Designing a minibinder for an NAD(+)--protein-arginine ADP-ribosyltransferase

A helical histidine stands out in this target's binding site, offering both a ring to pack against and a partner for hydrogen bonds. The target is an NAD(+)--protein-arginine ADP-ribosyltransferase from Pseudomonadota, possibly a single domain of it, and the binder has 94 residues.

Target sequence: MTLDKFRIIAQQKCWGSYATSLLHDAGAVSEVRDSFGTYWIEAGHVMREQIADDQLLVRLLRRILCPYTGTSMELYRGENRSRWQNHSIGLAWTSSIETARMFGGGLNAVQSGGVLLKASFKPETIISGPNDHSKYLGEDQYTIDPFFLSDLSVVEFFPPTR

Starting binder: MAPLVELYKKNGKLILHVSGDGAEPQDLTREEFLEMLLKNKGFRPEFKNFVKYYAEQVKNPNPEKDGDRVDVESPEYQELLASTQALVEALEKE

Co-folded model of the target and the binder:
Amino acid sequence: MTLDKFRIIAQQKCWGSYATSLLHDAGAVSEVRDSFGTYWIEAGHVMREQIADDQLLVRLLRRILCPYTGTSMELYRGENRSRWQNHSIGLAWTSSIETARMFGGGLNAVQSGGVLLKASFKPETIISGPNDHSKYLGEDQYTIDPFFLSDLSVVEFFPPTR
Amino acid sequence: MAPLVELYKKNGKLILHVSGDGAEPQDLTREEFLEMLLKNKGFRPEFKNFVKYYAEQVKNPNPEKDGDRVDVESPEYQELLASTQALVEALEKE
Repeated sequence: MTLDKFRIIAQQKCWGSYATSLLHDAGAVSEVRDSFGTYWIEAGHVMREQIADDQLLVRLLRRILCPYTGTSMELYRGENRSRWQNHSIGLAWTSSIETARMFGGGLNAVQSGGVLLKASFKPETIISGPNDHSKYLGEDQYTIDPFFLSDLSVVEFFPPTR
Repeated sequence: MAPLVELYKKNGKLILHVSGDGAEPQDLTREEFLEMLLKNKGFRPEFKNFVKYYAEQVKNPNPEKDGDRVDVESPEYQELLASTQALVEALEKE
């Protein structure tokens, strides 16, 4: 399965119905697994928005992404300040505080500023660890289960970049 | 997470549509996008790969986005493609 198919599904705003079909078809999951991981890293926010159901999304991610099998971790996320205030925190967290600071102080600090978040995650609350694409980008991205995000602290605030 | 960058044409101009979990979607010129990337105070070797990722996104414009399609034969697009490649090469020399 190519990334182009996933982009067409997103343009048609059909990720909700497509996610449902993937959960009922193990053969389809096997065909798309490699491409799905890359697309999730690139455009996971589009998928989450169109699925509009975090329970469905988490089931899909746990079905397709390579399961996390490591230990408890402390993870970081550079988040947009408005999104943090509105309880709209993303699922992509990193083990690199420097990478998280780069996003929170730069790319994610547009308009309302940014915030560097820290939380502890038990292994069962981490859906998946970094894949090769995430390591290539230097993000070391872990995908966390949003239903277990409860022990969160703010490390730093950043001014708006514009 | 790295923002998704999609190149399209709006009001006759090439625009980078930037979206992600971190901010409201924005339409940026190439110069505005590069300025946003380069304001990061932390310097990291992995940042070069991040810029390479955006150079690849420019090679695959979104022809089915609402509005005008990018003409990949146009001089404007070819200049953008060459400029992003030159940035990648400059960063690799560091």

All structures and outcomes here are model predictions, so experiments might show otherwise. Each step makes replacements in the working design, the best binder so far, and is judged against it.

1. Binder Phe50, in the second helix, only grazes target Leu107 and Leu137. What happens to affinity with Phe50Asp? Result: Predicted affinity holds about steady, and the working design stays. Asp50 sits near the like charge of target Glu139, while binder Phe47 gains packing against target Met102. The old ring probably contributes little directly.

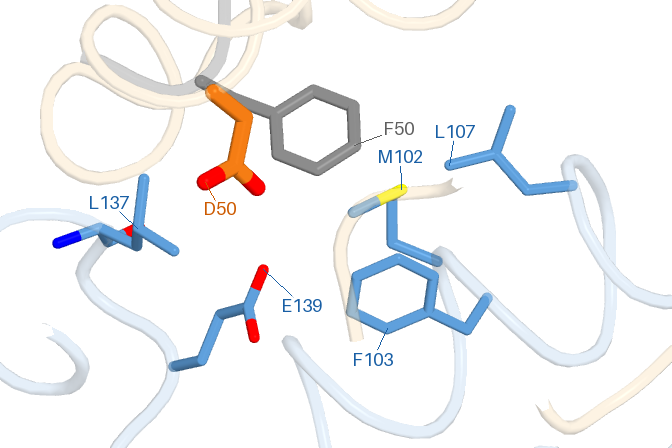
Phe50Asp, with the old side chain gray, the new one orange, and target Met102, Phe103, Leu107, Leu137 and Glu139 blue. Each close-up shows one of several predicted models, with close polar atoms joined by dashes; the text counts only contacts that most of the models share.

2. Binder loop residue Arg44 brushes target Thr99 and Gly138, while helical Asn49 packs against target Tyr136 and hydrogen-bonds to its backbone. Do Arg44Lys and Asn49Arg improve affinity? Result: No, predicted affinity is about level, and neither is kept. The Tyr136 contacts disappear, but binder Asn40 gains a bond to target Gly105's backbone, which may help compensate.

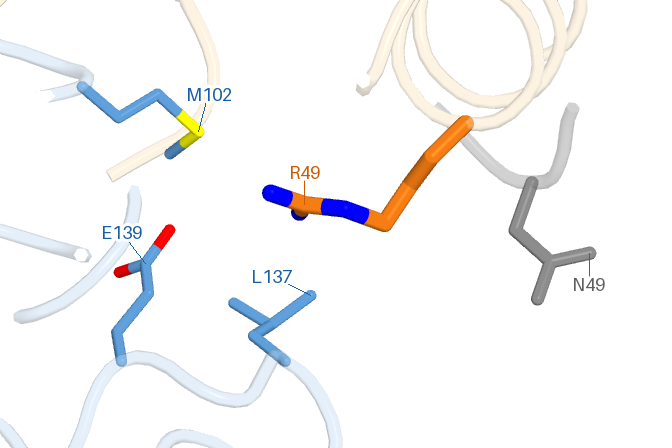
Asn49Arg near target Met102, Leu137 and Glu139, with the old binder laid onto the new pose.

3. Binder Asp21, in a loop, makes a salt bridge and a backbone hydrogen bond with target Arg83. How would you characterise Asp21Ala? Result: Unfavourable, as predicted binding suffers, so Asp21 stays. No reliable pose emerges, leaving the reason tentative: alanine cannot reproduce aspartate's pairing with arginine.

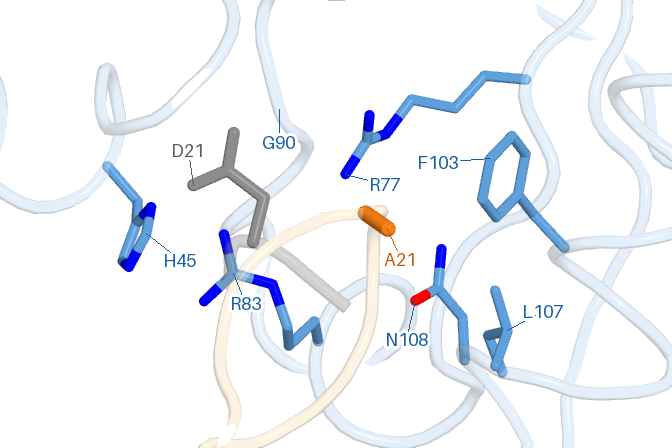
Asp21Ala laid onto the earlier design's pose, near target His45, Arg77 and Arg83.

4. Binder loop residue Asn62 lightly touches target Gln11. What does Asn62Lys do to affinity? Result: Predicted affinity rises, and Lys62 joins the working design. It has no lasting target contact, but binder Met1 gains a backbone hydrogen bond with target Ile41 and packing against target Thr94 and Glu139. The benefit appears indirect.

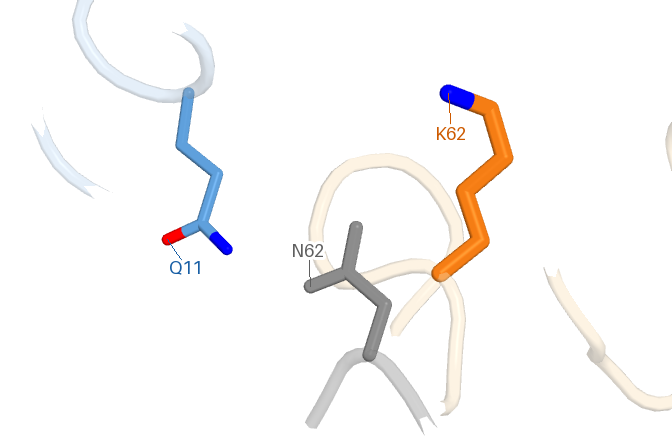
Asn62Lys beside target Gln11.

5. In the binder's loops, Phe43 rests against target Met102 and Glu64 against target Gln11. Can you tell whether Phe43Lys with Glu64Met improves affinity? Result: No, predicted affinity drops, and both are set aside. Lys43 loses steady contact, Met64's backbone bonds to Gln11, and binder Met1 loses its bond with target Ile41. Either replacement could be responsible.

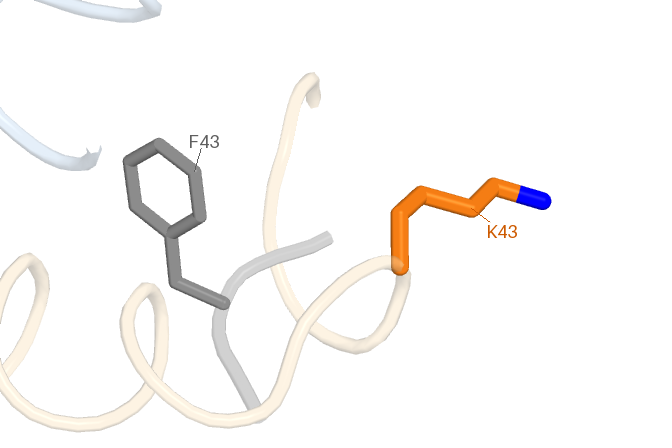
Phe43Lys, with the old binder laid onto the new pose and no target residue close enough to draw.

6. Binder loop residues Glu24, Phe43 and Glu46 lie against target Gln111, Met102 and Gly138, respectively. What is the effect of Glu24Ile, Phe43Lys and Glu46Gly together? Result: Favourable, as predicted binding improves, and all three are carried forward. Ile24 covers target Val110 as well as Gln111, Lys43 only skims Met102, and Gly46 has no steady contact. Nonpolar packing between isoleucine and valine plausibly helps, though no replacement can be credited alone.

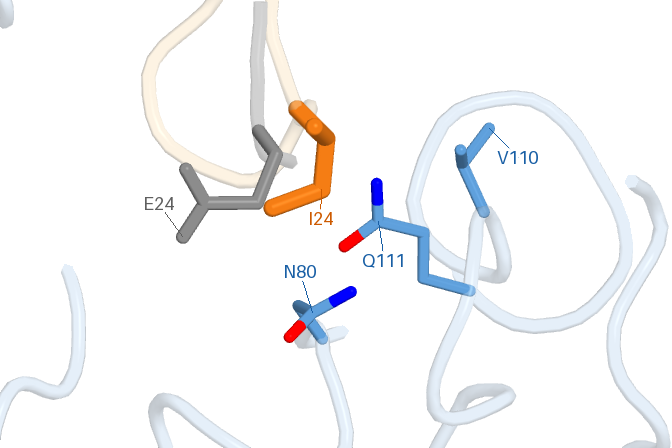
Glu24Ile with target Asn80, Val110 and Gln111.

7. Binder Asn49 still packs against target Tyr136 and bonds to its backbone. What happens to affinity with Asn49Arg alone? Result: Predicted affinity falls sharply, so Asn49 stays. Arg49 keeps those contacts, but hydrogen bonds vanish from binder Arg44 to target Leu137 and from binder Tyr53 to target Glu42. The longer side chain may disturb an arrangement that was absent in step 2, where it was tolerated alongside Arg44Lys.

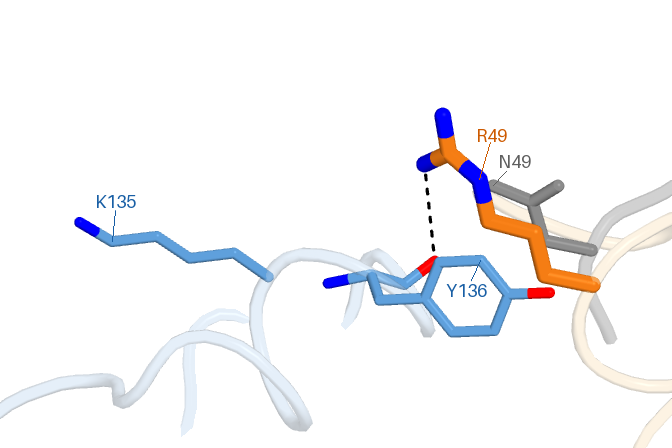
Asn49Arg with target Lys135 and Tyr136.

8. Binder Arg44 now packs against target Met102, bonds to target Leu137's backbone and forms a salt bridge with target Glu139. Its neighbour Pro45 grazes target Thr99, Leu137 and Gly138. Do Arg44Lys and Pro45Glu improve affinity? Result: No, predicted affinity drops steeply, and neither is kept. Neither new residue holds a target contact. Lysine may be a poor substitute once arginine is so engaged, and losing proline may loosen the loop.

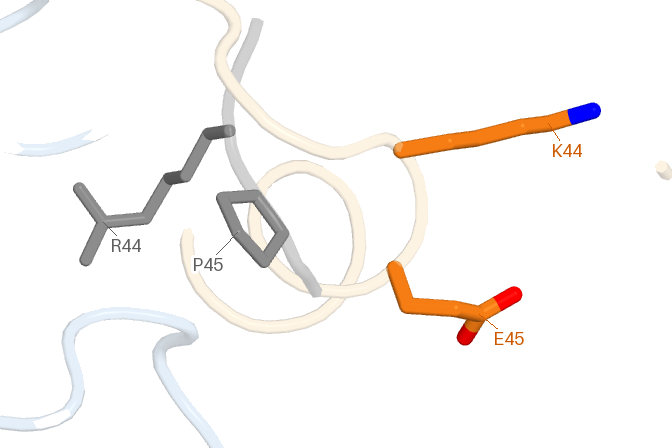
Arg44Lys and Pro45Glu, with the old binder laid onto the new pose and no target residue near enough to draw.

9. Binder Met1 nestles among target Ala92, Thr94, Phe103, Glu139 and Gln141, its backbone bonding to target Ile41, Glu139 and Gln141. Binder Ala2's backbone also bonds to Glu139. How would you judge Met1Leu with Ala2Arg? Result: Strongly unfavourable for predicted binding, so both are dropped. Leu1 retains most of the packing but loses the Ile41 and Glu139 bonds, while Arg2 trades its bond for packing against target Phe103, Leu137 and Glu139. Branching or added bulk may displace the binder's terminus.

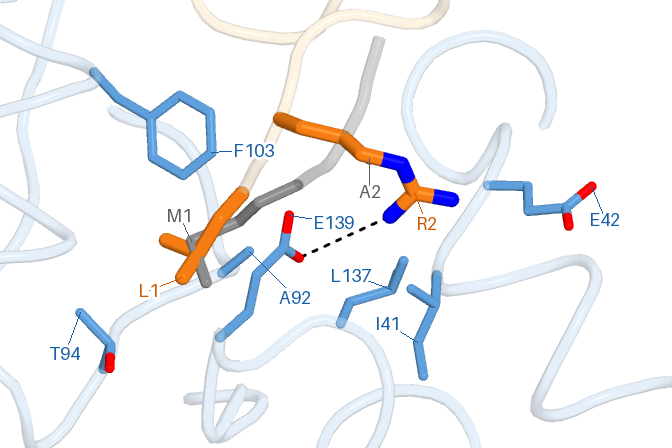
Met1Leu and Ala2Arg among target Ile41, Ala92, Thr94, Phe103, Leu137 and Glu139.

10. Binder Ile24 lies against target Val110 and Gln111, and binder Asn49 holds target Tyr136. Where does affinity go with Ile24Glu and Asn49Arg? Result: Predicted affinity falls a long way, and the working design stands. Glu24 merely brushes target Asn80 and Gln111, and Arg49 touches Tyr136 without the hydrogen bond. Since Asn49Arg alone is already costly, the cost of losing isoleucine is uncertain.

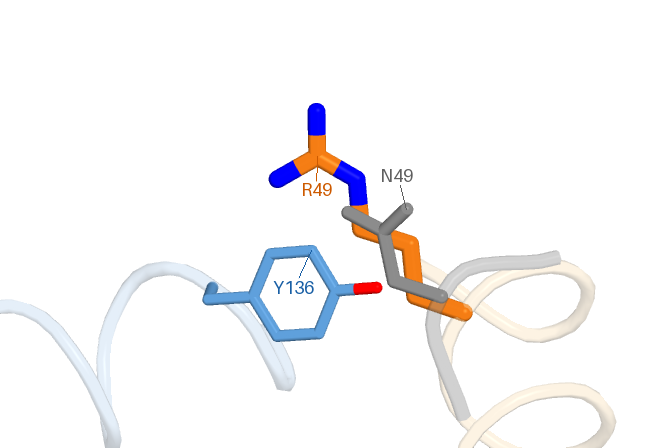
Asn49Arg beside target Tyr136.

11. Binder Asp21 now touches target His45, forms a salt bridge with target Arg77 and bonds through its backbone to target Arg83. Does Asp21Glu improve affinity? Result: No, predicted affinity drops, and Asp21 remains. Glu21 keeps the salt bridge and adds contacts with target Gly90, Leu91, Ala92 and Asn108, but leaves His45 and Arg83. With charge unchanged, the extra length probably fits less well.

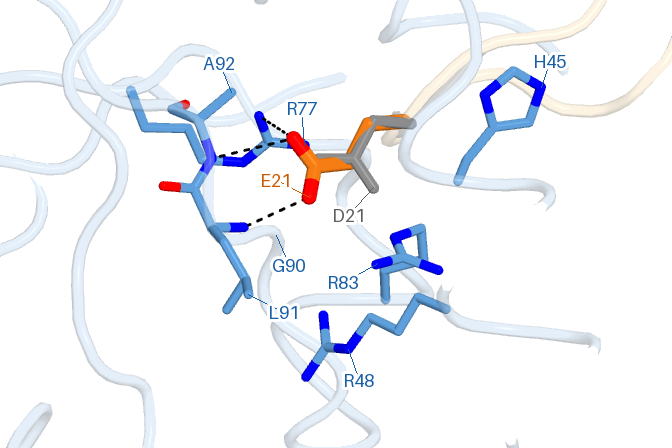
Asp21Glu among target His45, Arg77, Arg83, Gly90, Leu91 and Ala92.

12. Binder Asn49 bonds to target Tyr136. A helical turn away, Tyr53 bonds to target Glu42 and packs against target Glu42, His133 and Leu137. What effect do Asn49Arg and Tyr53Arg have? Result: Unfavourable, as predicted binding suffers greatly, and neither is kept. Arg49 preserves the Tyr136 contacts, but Arg53 loses the Glu42 bond and His133 packing. The ring may matter, although Asn49Arg could explain the decline by itself.

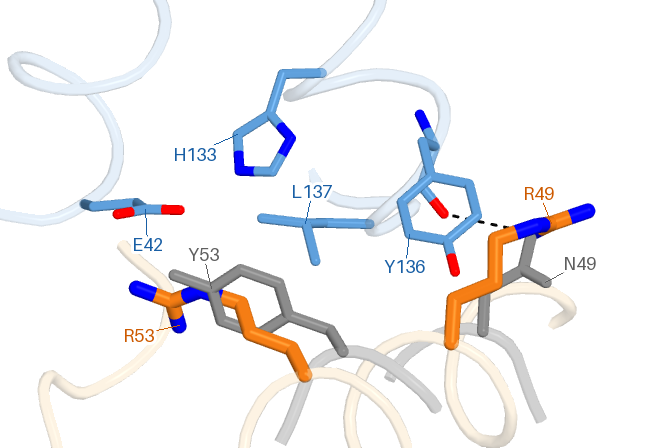
Tyr53Arg and Asn49Arg with target Glu42, His133, Tyr136 and Leu137.

13. Binder Leu4, on the first strand, leans on target His45, while binder Phe50 skims target Leu137. What happens to affinity with Leu4Ile and Phe50Arg? Result: Predicted affinity falls heavily, and both are discarded. Ile4 shifts to target Glu42. Arg50 bonds to Leu137's backbone, while binder Arg44 loses its own bond there and its salt bridge with target Glu139. The arginines may compete, though the strand replacement could also contribute.

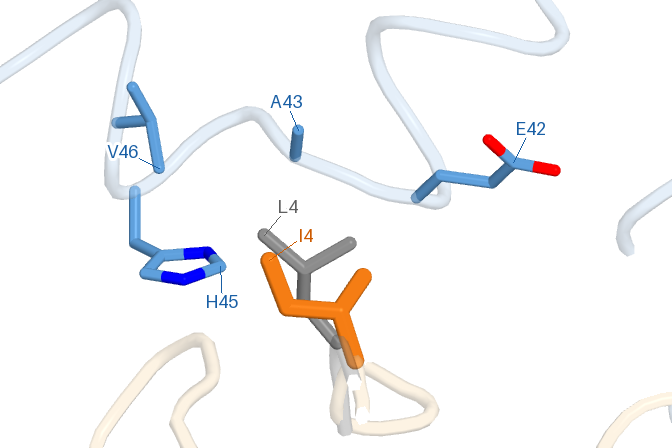
Leu4Ile with target Glu42, Ala43, His45 and Val46.

14. Binder Asp21 pairs with target Arg77, Phe50 grazes target Leu137, and Tyr53 bonds to target Glu42. Would Asp21Glu, Phe50Leu and Tyr53Phe improve affinity? Result: No, predicted affinity drops sharply, and none is kept. Glu21 again reaches target Leu91 and Ala92, Leu50 makes little contact, and Phe53 keeps its packing but lacks the hydroxyl for hydrogen bonding. Binder Met1 also loses backbone bonds, so several costs may be adding up.

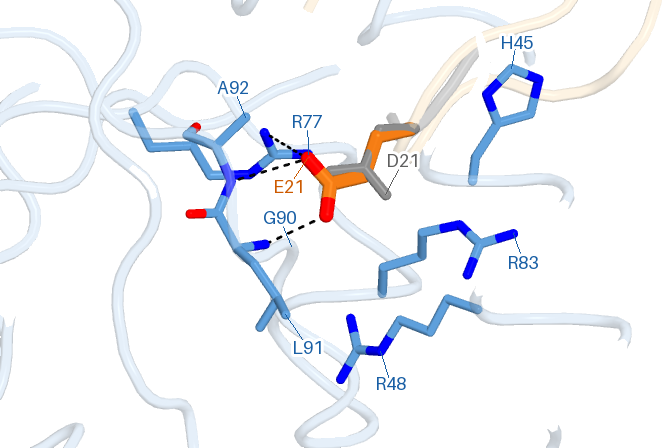
Asp21Glu near target His45, Arg48, Arg77, Arg83, Leu91 and Ala92.

15. Binder Met1 sits against target Ala92, Thr94, Phe103, Glu139 and Gln141. How would you characterise Met1Gln? Result: Very unfavourable for predicted binding, so Met1 stays. Gln1 bonds to Ala92's backbone and still touches Ala92 and Phe103, but loses the remaining packing and the bond with target Ile41. A polar amide seems to suit this pocket less well than methionine's nonpolar chain.

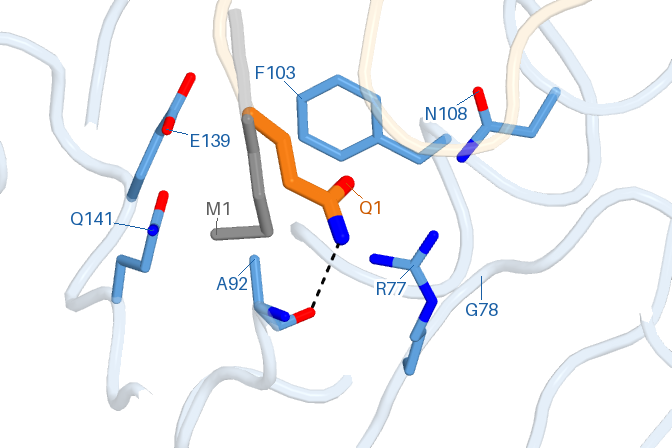
Met1Gln among target Ala92, Phe103, Glu139 and Gln141.

16. Binder Arg30, in the first helix, has no lasting target contact, and loop residue Pro63 scarcely reaches target Gln11. What do Arg30Lys and Pro63Glu do to affinity? Result: Predicted affinity rises, and both enter the working design. Their own contacts are unchanged and do not explain the gain. Elsewhere, binder Met1 reaches target Trp93, Ala2 bonds to target Ile41's backbone, and Pro3 meets target Phe103. A better-seated terminus may outweigh the hydrogen bonds lost from Met1 to target Glu139 and from binder Tyr53 to target Glu42.

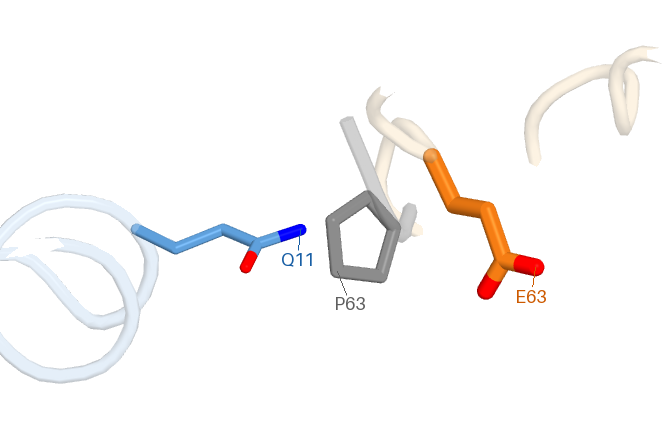
Pro63Glu beside target Gln11.

17. Binder Arg44 still engages target Met102, Leu137 and Glu139. Does Arg44Met improve affinity? Result: No, predicted affinity drops greatly, and Arg44 stays. Met44 retains the Met102 packing but loses the hydrogen bond and salt bridge, and the binder's terminus loses its bonds with target Ile41. Arginine's charged tip appears to supply what packing alone cannot.

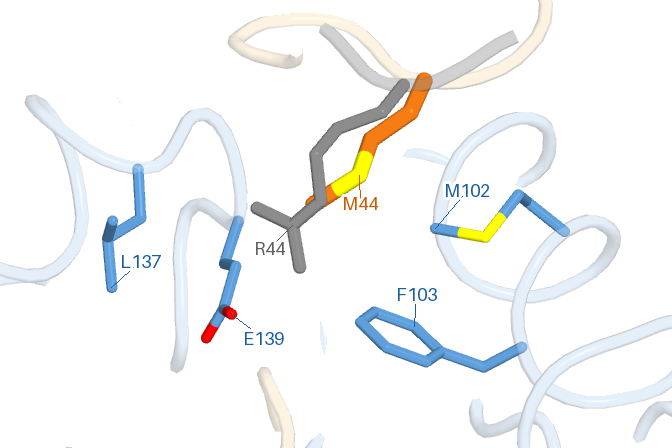
Arg44Met with target Met102, Phe103, Leu137 and Glu139.

18. Binder Phe50 makes only glancing contact with target Leu137. What is the effect of Phe50Pro? Result: Unfavourable, as predicted binding suffers severely, and Phe50 stays. Pro50 packs against Leu137, but binder Ala2, Ala23 and Asn40 lose contacts with target Ile41, Leu107 and Met102, respectively. Since aspartate was tolerated here in the starting binder, the likely problem is proline distorting the helix.

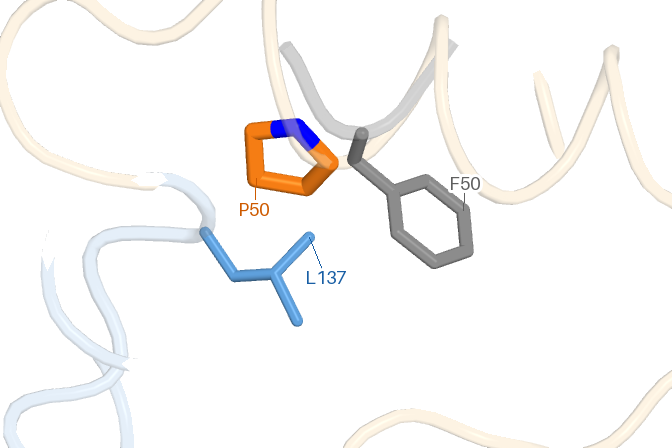
Phe50Pro beside target Leu137.

The best design overall comes from step 16 and carries Glu24Ile, Arg30Lys, Phe43Lys, Glu46Gly, Asn62Lys and Pro63Glu. It is predicted to bind far better than the starting binder, and its interface is modelled with confidence.

Final binder: MAPLVELYKKNGKLILHVSGDGAIPQDLTKEEFLEMLLKNKGKRPGFKNFVKYYAEQVKNPKEEKDGDRVDVESPEYQELLASTQALVEALEKE

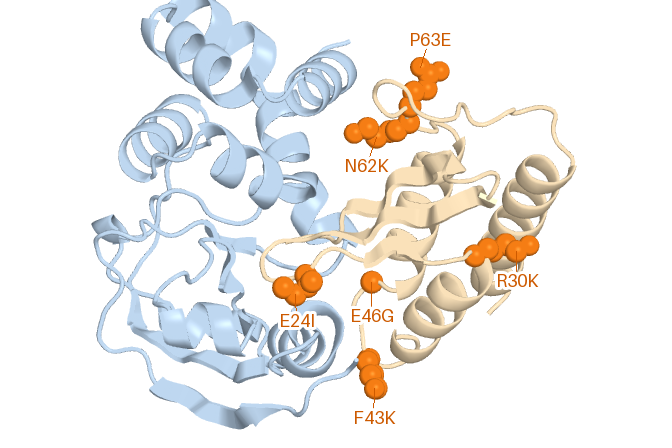
The whole final complex, with the target pale blue, the binder pale orange and side chains that differ from the start as orange spheres.

The predictions favour a binder with flexible, nonpolar methionine at position 1, tucked against target Ala92, Trp93, Thr94 and Phe103. A small residue such as Ala2 probably helps the terminal backbone bond with target Ile41, Glu139 and Gln141. They also favour a short acid at 21 beside target Arg77, arginine at 44 reaching target Leu137 and Glu139, and compact, polar asparagine at 49 against target Tyr136.

Leucine at binder position 4 against target His45, isoleucine at 24 against target Val110, and tyrosine at 53 against target Glu42 and Leu137 look useful too, though none is tested alone. The predictions argue against glutamine at 1, shortening or lengthening Asp21, and proline at 50. Once binder Arg44 is engaged, they also argue against removing its charged tip or placing another arginine at 49.